# Fitting a minibinder to a Halobacteriales acetyltransferase

A protein surface that mixes arginines with small nonpolar and polar side chains poses an awkward chemical problem. A binder has to cover the nonpolar parts while leaving charged and hydrogen-bonding groups with partners or access to water. A 65-residue minibinder faced such a site on a GNAT family acetyltransferase from Halobacteriales.

Target sequence: MTTVRSATPGEYPAVRSILNAAMLTVPSGLLARGSVLVACDDDRILGGLVLVGDSIEAVAVRPGRRGQGLGTALIERAAARRPRLRAGFDPSVRPFYDSLGFDITCDDGRCEGVLDAG

Starting binder: HKLKKRDFIITLDIDADKLDDDEVEDIYIPVGVALSHESGGEVNQTYKKEDGKLVMDVTIIKEVQ

Co-folded model of the target and the binder:
Amino acid sequence: MTTVRSATPGEYPAVRSILNAAMLTVPSGLLARGSVLVACDDDRILGGLVLVGDSIEAVAVRPGRRGQGLGTALIERAAARRPRLRAGFDPSVRPFYDSLGFDITCDDGRCEGVLDAG
Amino acid sequence: HKLKKRDFIITLDIDADKLDDDEVEDIYIPVGVALSHESGGEVNQTYKKEDGKLVMDVTIIKEVQ
């Protein structure tokens, strides 16, 4: 059974590893400055999302668990906490954010999305 | 604050070619967690499968002073 909840600080290293596996560079101290959500299955962490203010600074799911709705579940949980979400992303992942209802603007290799969760 | 970086490669001589990504991550993620706890630093790591081995490229970053 997969759930989404806030991470404890002891879980931050596992979240960093998942973000690294998705080729995301994690700035020093980012998780401590933000709100961190995890998608987990029993005692395993499968994905994570780092939210700073209204901004999704990072989101990733284990490569072996992609395509199972975990990224969607993380975003939906973040949207329940904030009236507005913002994200910057590569154009190759645009369909994911489109499917979630983000208003997307892309310019020369960068995309930015806004979701009003209200 | 000043950051100190240590880079190294960890190679596990296991039959990695018979593991899927989820199984590999059940090995790889706990290694990163343990390194973070033992060093007190933040760990950035990637992995690849090479010649039946799991090869991890690891950077440990720790704030000094």

At the start, the binder's first helix set Asp22 and Asp26 against target Arg44 and Arg62, and laid Ile29, Val33 and Ser36 along the target helix bearing Pro13, Ala14, Ser17 and Ile18. Its second strand met target Arg16, Asn20 and Ser28. All structures were computed, and every effect on binding was judged from a prediction model's scoring of the interface, without measurement.

1. The replacement p.Glu25Lys, in the binder's first helix, weakened predicted binding. Glu25 had rested against target Arg62 and Pro63, and the lysine variant could not be placed reliably. A positive charge beside that arginine was probably repelled.

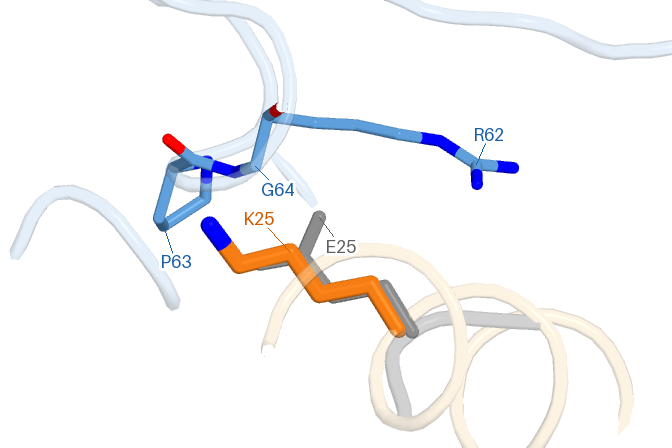
The replacement p.Glu25Lys, laid onto the earlier pose, with the old side chain gray, the new one orange and target Arg62, Pro63 and Gly64 blue. Only one of the repeated predictions is pictured each time, with dashes for its possible hydrogen bonds; the discussion ignores those that don't recur across predictions.

2. In the second strand, p.Val43Tyr was inferior to the starting design by the score. Val43 had only grazed target Arg16 and Asn20, and with tyrosine the binder's position became uncertain. The large ring may have been hard to accommodate.

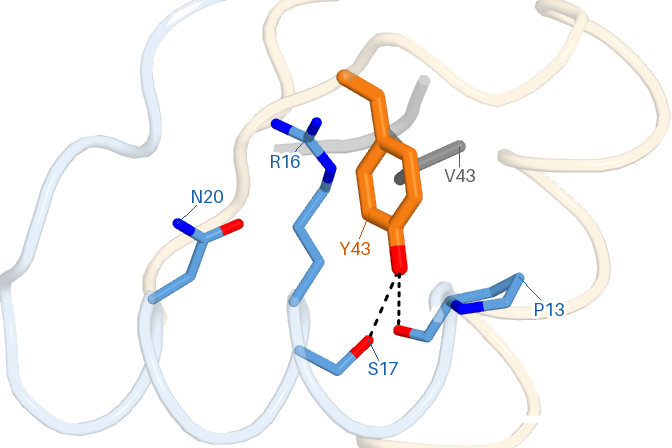
The site of p.Val43Tyr, with target Pro13, Arg16, Ser17 and Asn20.

3. Predicted binding was about the same after p.Ile29Val. The shorter helix side chain kept target Ala14 and Ser17 but no longer reached Ile18 or Arg62. Elsewhere, binder Tyr28 settled against target Ser17 and Ala21, while binder Asn44 lost hold of target Asn20. Gains and losses may have cancelled, and isoleucine stayed.

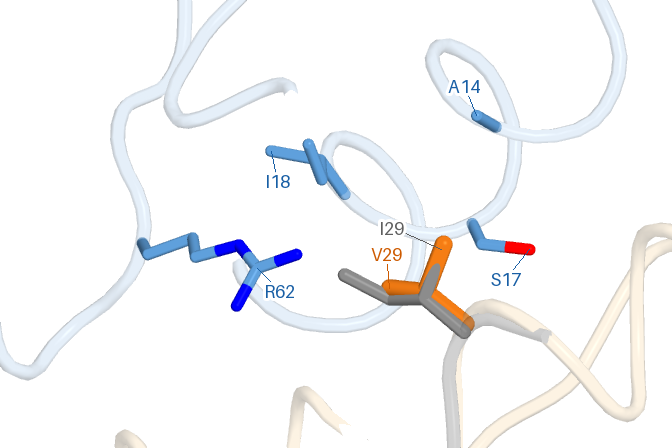
A view of p.Ile29Val with target Ala14, Ser17, Ile18 and Arg62.

4. With p.Glu42Asp, the design was level by the score. This second-strand position kept its salt bridge to target Arg16 and hydrogen bond to Ser28, but gave up packing against Ser28 and a hydrogen bond to the target's Gly29 backbone. The shorter acid apparently preserved what mattered most. It was not adopted.

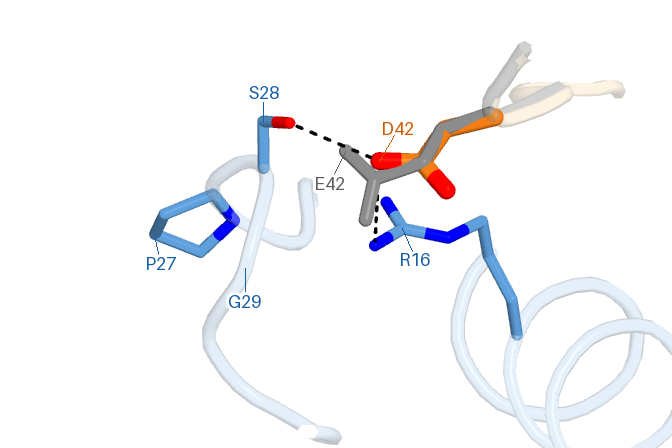
Target Arg16, Pro27, Ser28 and Gly29 around p.Glu42Asp.

5. The replacement p.Ile29Trp made predicted binding much weaker. Isoleucine had nestled among target Ala14, Ser17, Ile18 and Arg62, whereas tryptophan yielded no trustworthy complex. Since valine had been tolerated, the likely problem was too much bulk between the two helices.

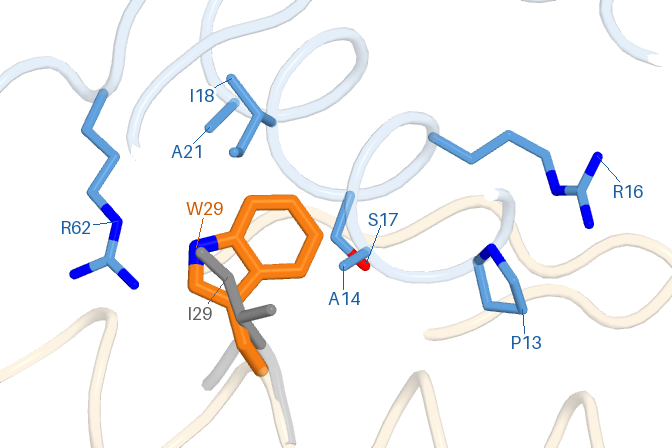
An overlay of p.Ile29Trp on the earlier pose, near target Ala14, Ser17, Ile18 and Arg62.

6. Further along the helix, p.His37Glu left predicted binding essentially unchanged. Neither side chain held a lasting contact with the target. Binder Tyr28 gained a hydrogen bond to the backbone of target Ser17 and packing against Ser17 and Ala21, without evident benefit, so histidine remained.

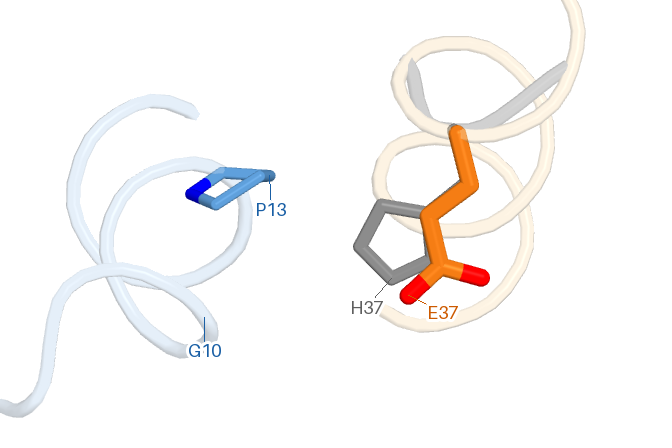
The replacement p.His37Glu, shown with target Gly10 and Pro13.

7. By the score, p.Asp26Gly was inferior. Asp26 had formed salt bridges with target Arg44 and Arg62, and without it no dependable arrangement emerged. Losing the charge was a plausible cause, although glycine might also have loosened the binder's helix.

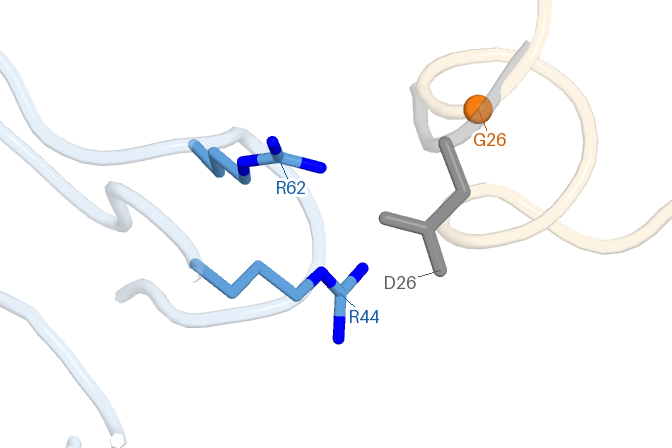
Target Arg44 and Arg62 beside p.Asp26Gly.

8. Predicted binding was much stronger with p.Glu25Met. Methionine kept the packing against target Arg62 and Pro63 and also reached target Ala21, suggesting that a long nonpolar chain suited this spot better than an acid. Binder Tyr28 now lay against target Ser17 and hydrogen-bonded to its backbone, and binder Asp22 touched target Gly64, although binder Asn44 lost target Asn20. This became the best design so far.

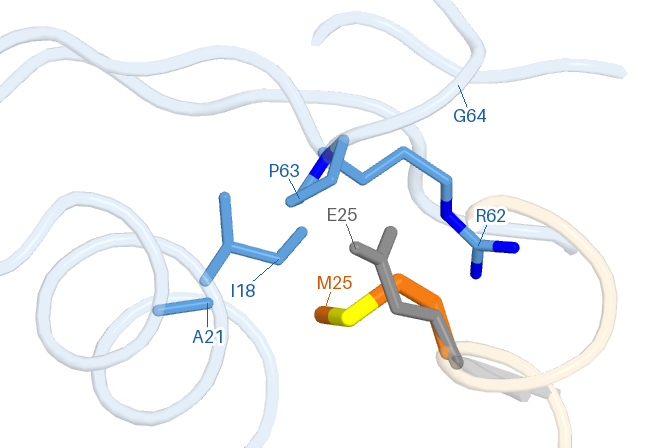
A view of p.Glu25Met with target Ile18, Ala21, Arg62, Pro63 and Gly64.

9. Added to the Met25 design, p.Asn44Asp was superior by the score. On the second strand, asparagine had offered target Arg16 a hydrogen bond. Aspartate made a salt bridge instead and also hydrogen-bonded to target Asn20. Giving the arginine a charged partner of nearly the same shape probably explained the gain, and both replacements were carried forward.

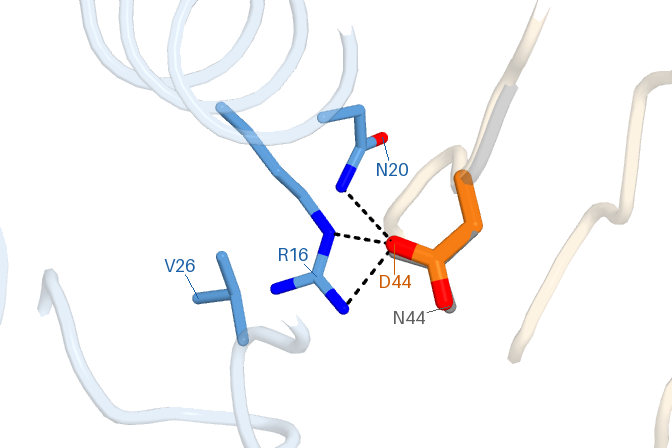
The site of p.Asn44Asp, with target Arg16, Asn20 and Val26.

10. Tried on this new background, p.Val43Tyr gave much weaker predicted binding. Tyrosine retained valine's backbone hydrogen bond to target Arg16, leaned on that residue, and added hydrogen bonds to target Ser17 and the Pro13 backbone. These extra contacts did not explain the loss. Strain from fitting the ring would be consistent with both this step and step 2.

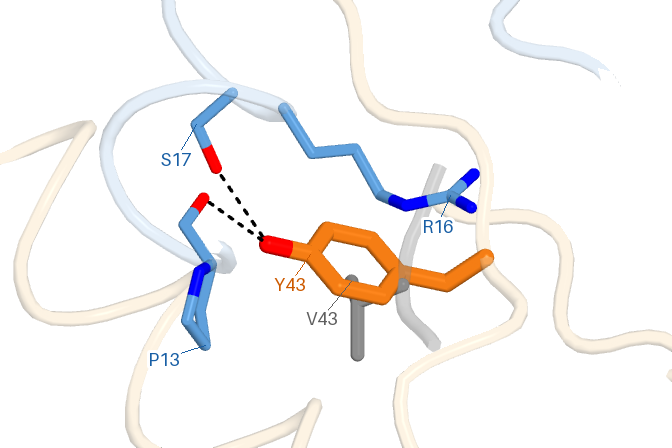
Target Pro13, Arg16 and Ser17 around p.Val43Tyr.

11. The second-strand replacement p.Lys48Arg roughly tied with the best design so far by the score. It preserved the positive charge at a position where neither residue consistently met the target, and it was not kept.

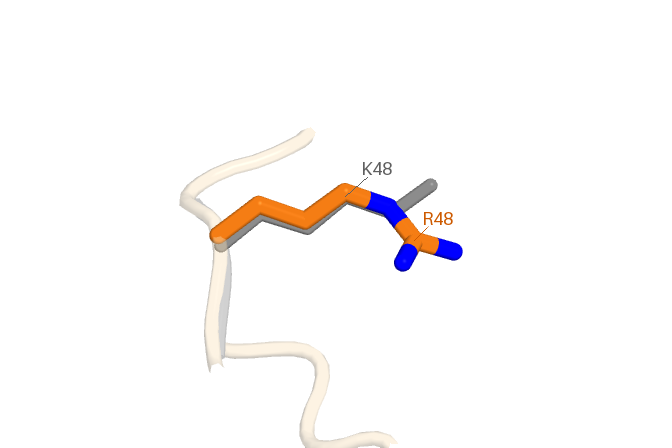
The replacement p.Lys48Arg, with no target residue close enough to draw.

12. Back in the helix, p.Met25Val was far inferior by the score. Methionine had spanned target Ala21, Arg62 and Pro63, while the valine variant had no reliable placement. Nonpolar character alone seemed insufficient: valine probably lacked the reach, and its branching near the backbone is less suited to a helix.

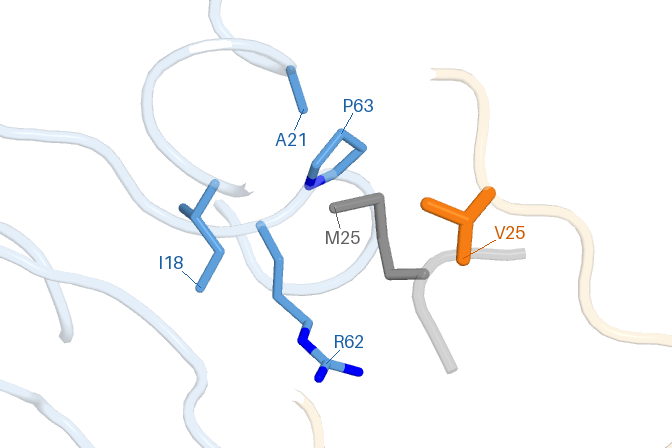
An overlay of p.Met25Val on the earlier pose, with target Ile18, Ala21, Arg62 and Pro63.

13. At the binder's amino terminus, p.His1Lys made little difference to predicted binding. This loop position had no persistent target contact before or after, and histidine was retained.

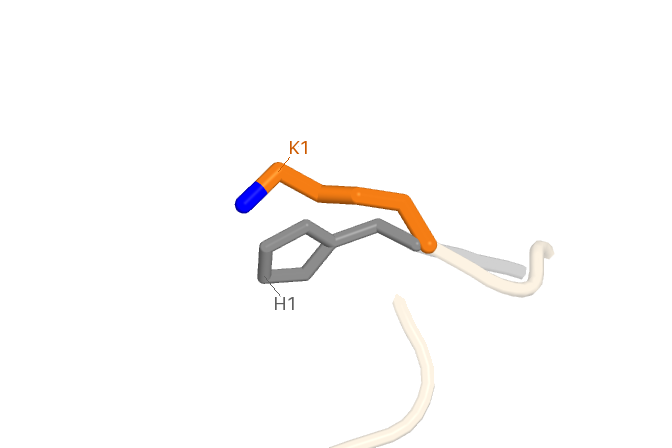
A view of p.His1Lys, with no target residue within drawing range.

14. The design with p.His37Asn was comparable by the score and was set aside. Like histidine and glutamate at this helix position, asparagine found no steady partner on the target, suggesting that the interface depended little on it.

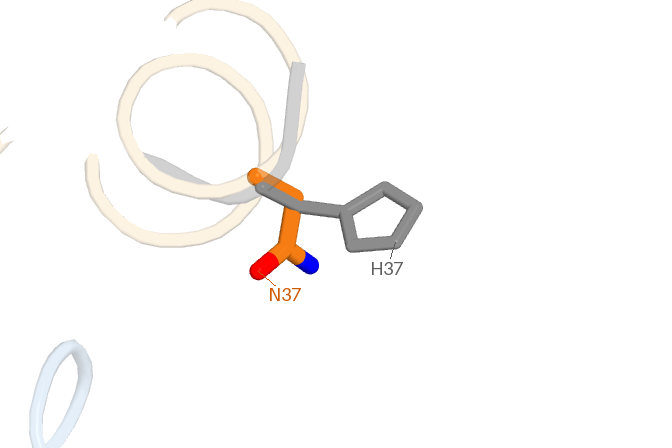
The site of p.His37Asn, with no target residue near enough to show.

15. After p.Asp21Ala, predicted binding stayed about level. Both the old and new helix residues touched target Pro63, so that contact apparently needed no negative charge. The binder kept Asp21.

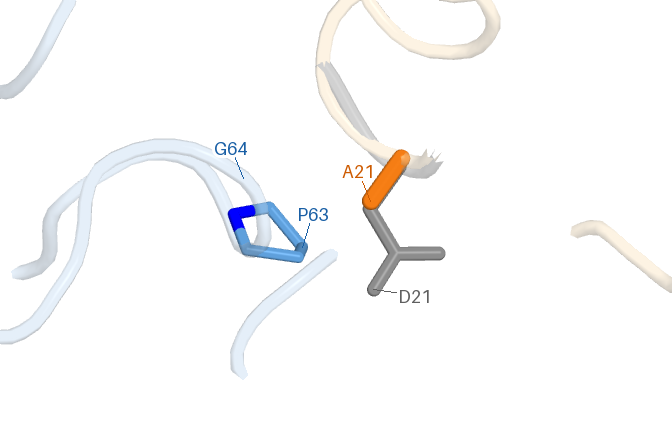
Target Pro63 and Gly64 beside p.Asp21Ala.

16. The replacement p.Glu42Lys weakened predicted binding. Lysine still lay against target Arg16 but lost the salt bridge, along with the contacts to target Ser28 and Gly29. New links from binder Asp21 to target Gly64 and from binder Asp22 to target Arg65 did not make up the difference. Together with the tolerated aspartate, this pointed to a preference for negative charge.

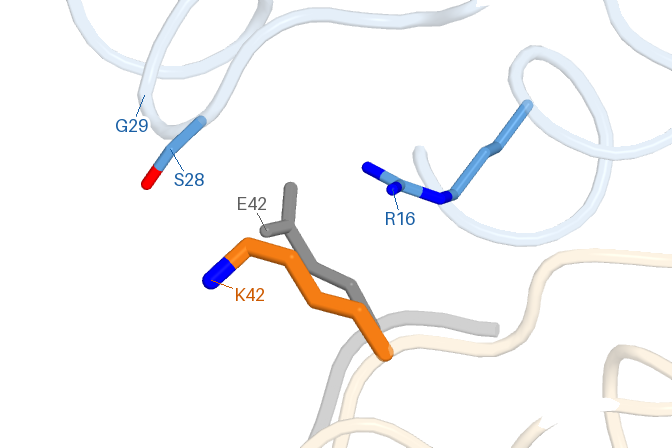
A view of p.Glu42Lys with target Arg16, Ser28 and Gly29.

17. In the first strand, p.Asp7Glu brought no appreciable change by the score. Neither acid engaged the target steadily, and the replacement was dropped.

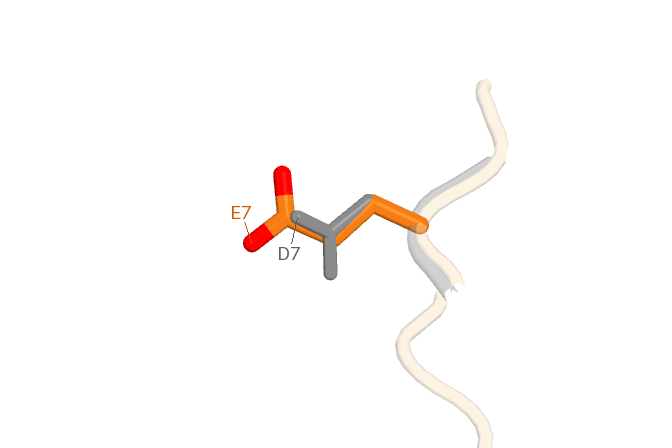
The replacement p.Asp7Glu, with no target residue close enough to appear.

The best design overall was p.Glu25Met/p.Asn44Asp, with a confidently modelled interface and much stronger predicted binding than the start.

Final binder: HKLKKRDFIITLDIDADKLDDDEVMDIYIPVGVALSHESGGEVDQTYKKEDGKLVMDVTIIKEVQ

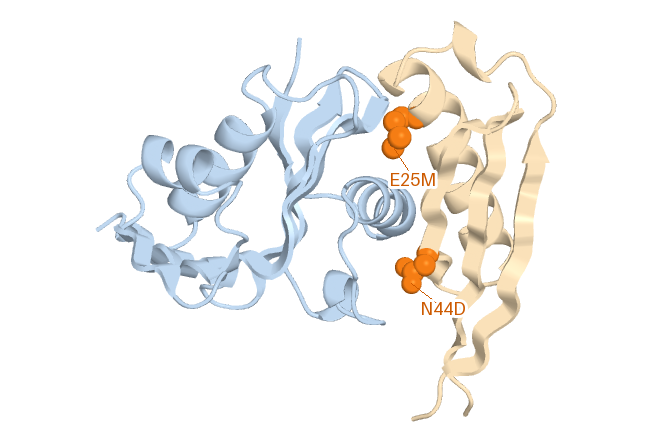
The whole final complex, with the target pale blue, the binder pale orange and the side chains changed by p.Glu25Met/p.Asn44Asp as orange spheres.

On the binder's helix, the predictions favored acids beside well-fitted nonpolar side chains. Asp22 and Asp26 paired with target Arg44 and Arg62, although only Asp26 was tested. Position 25 did best with long, flexible methionine across target Ala21, Arg62 and Pro63, and position 29 accepted isoleucine or valine against the target helix. Binder Tyr28, Val33 and Ser36 extended that face but were never varied.

On the binder's second strand, the predictions favored acids at positions 42 and 44, both paired with target Arg16. Between them, compact Val43 bonded to the same arginine through the backbone, while the untested binder Gln45 hydrogen-bonded to target Ser17 and Asn20. The replacements tried at binder positions 1, 7, 21, 37 and 48 mattered little. By these predictions, the choices to avoid were lysine at 25 or 42, valine at 25, glycine at 26, and bulky aromatic rings at 29 or 43.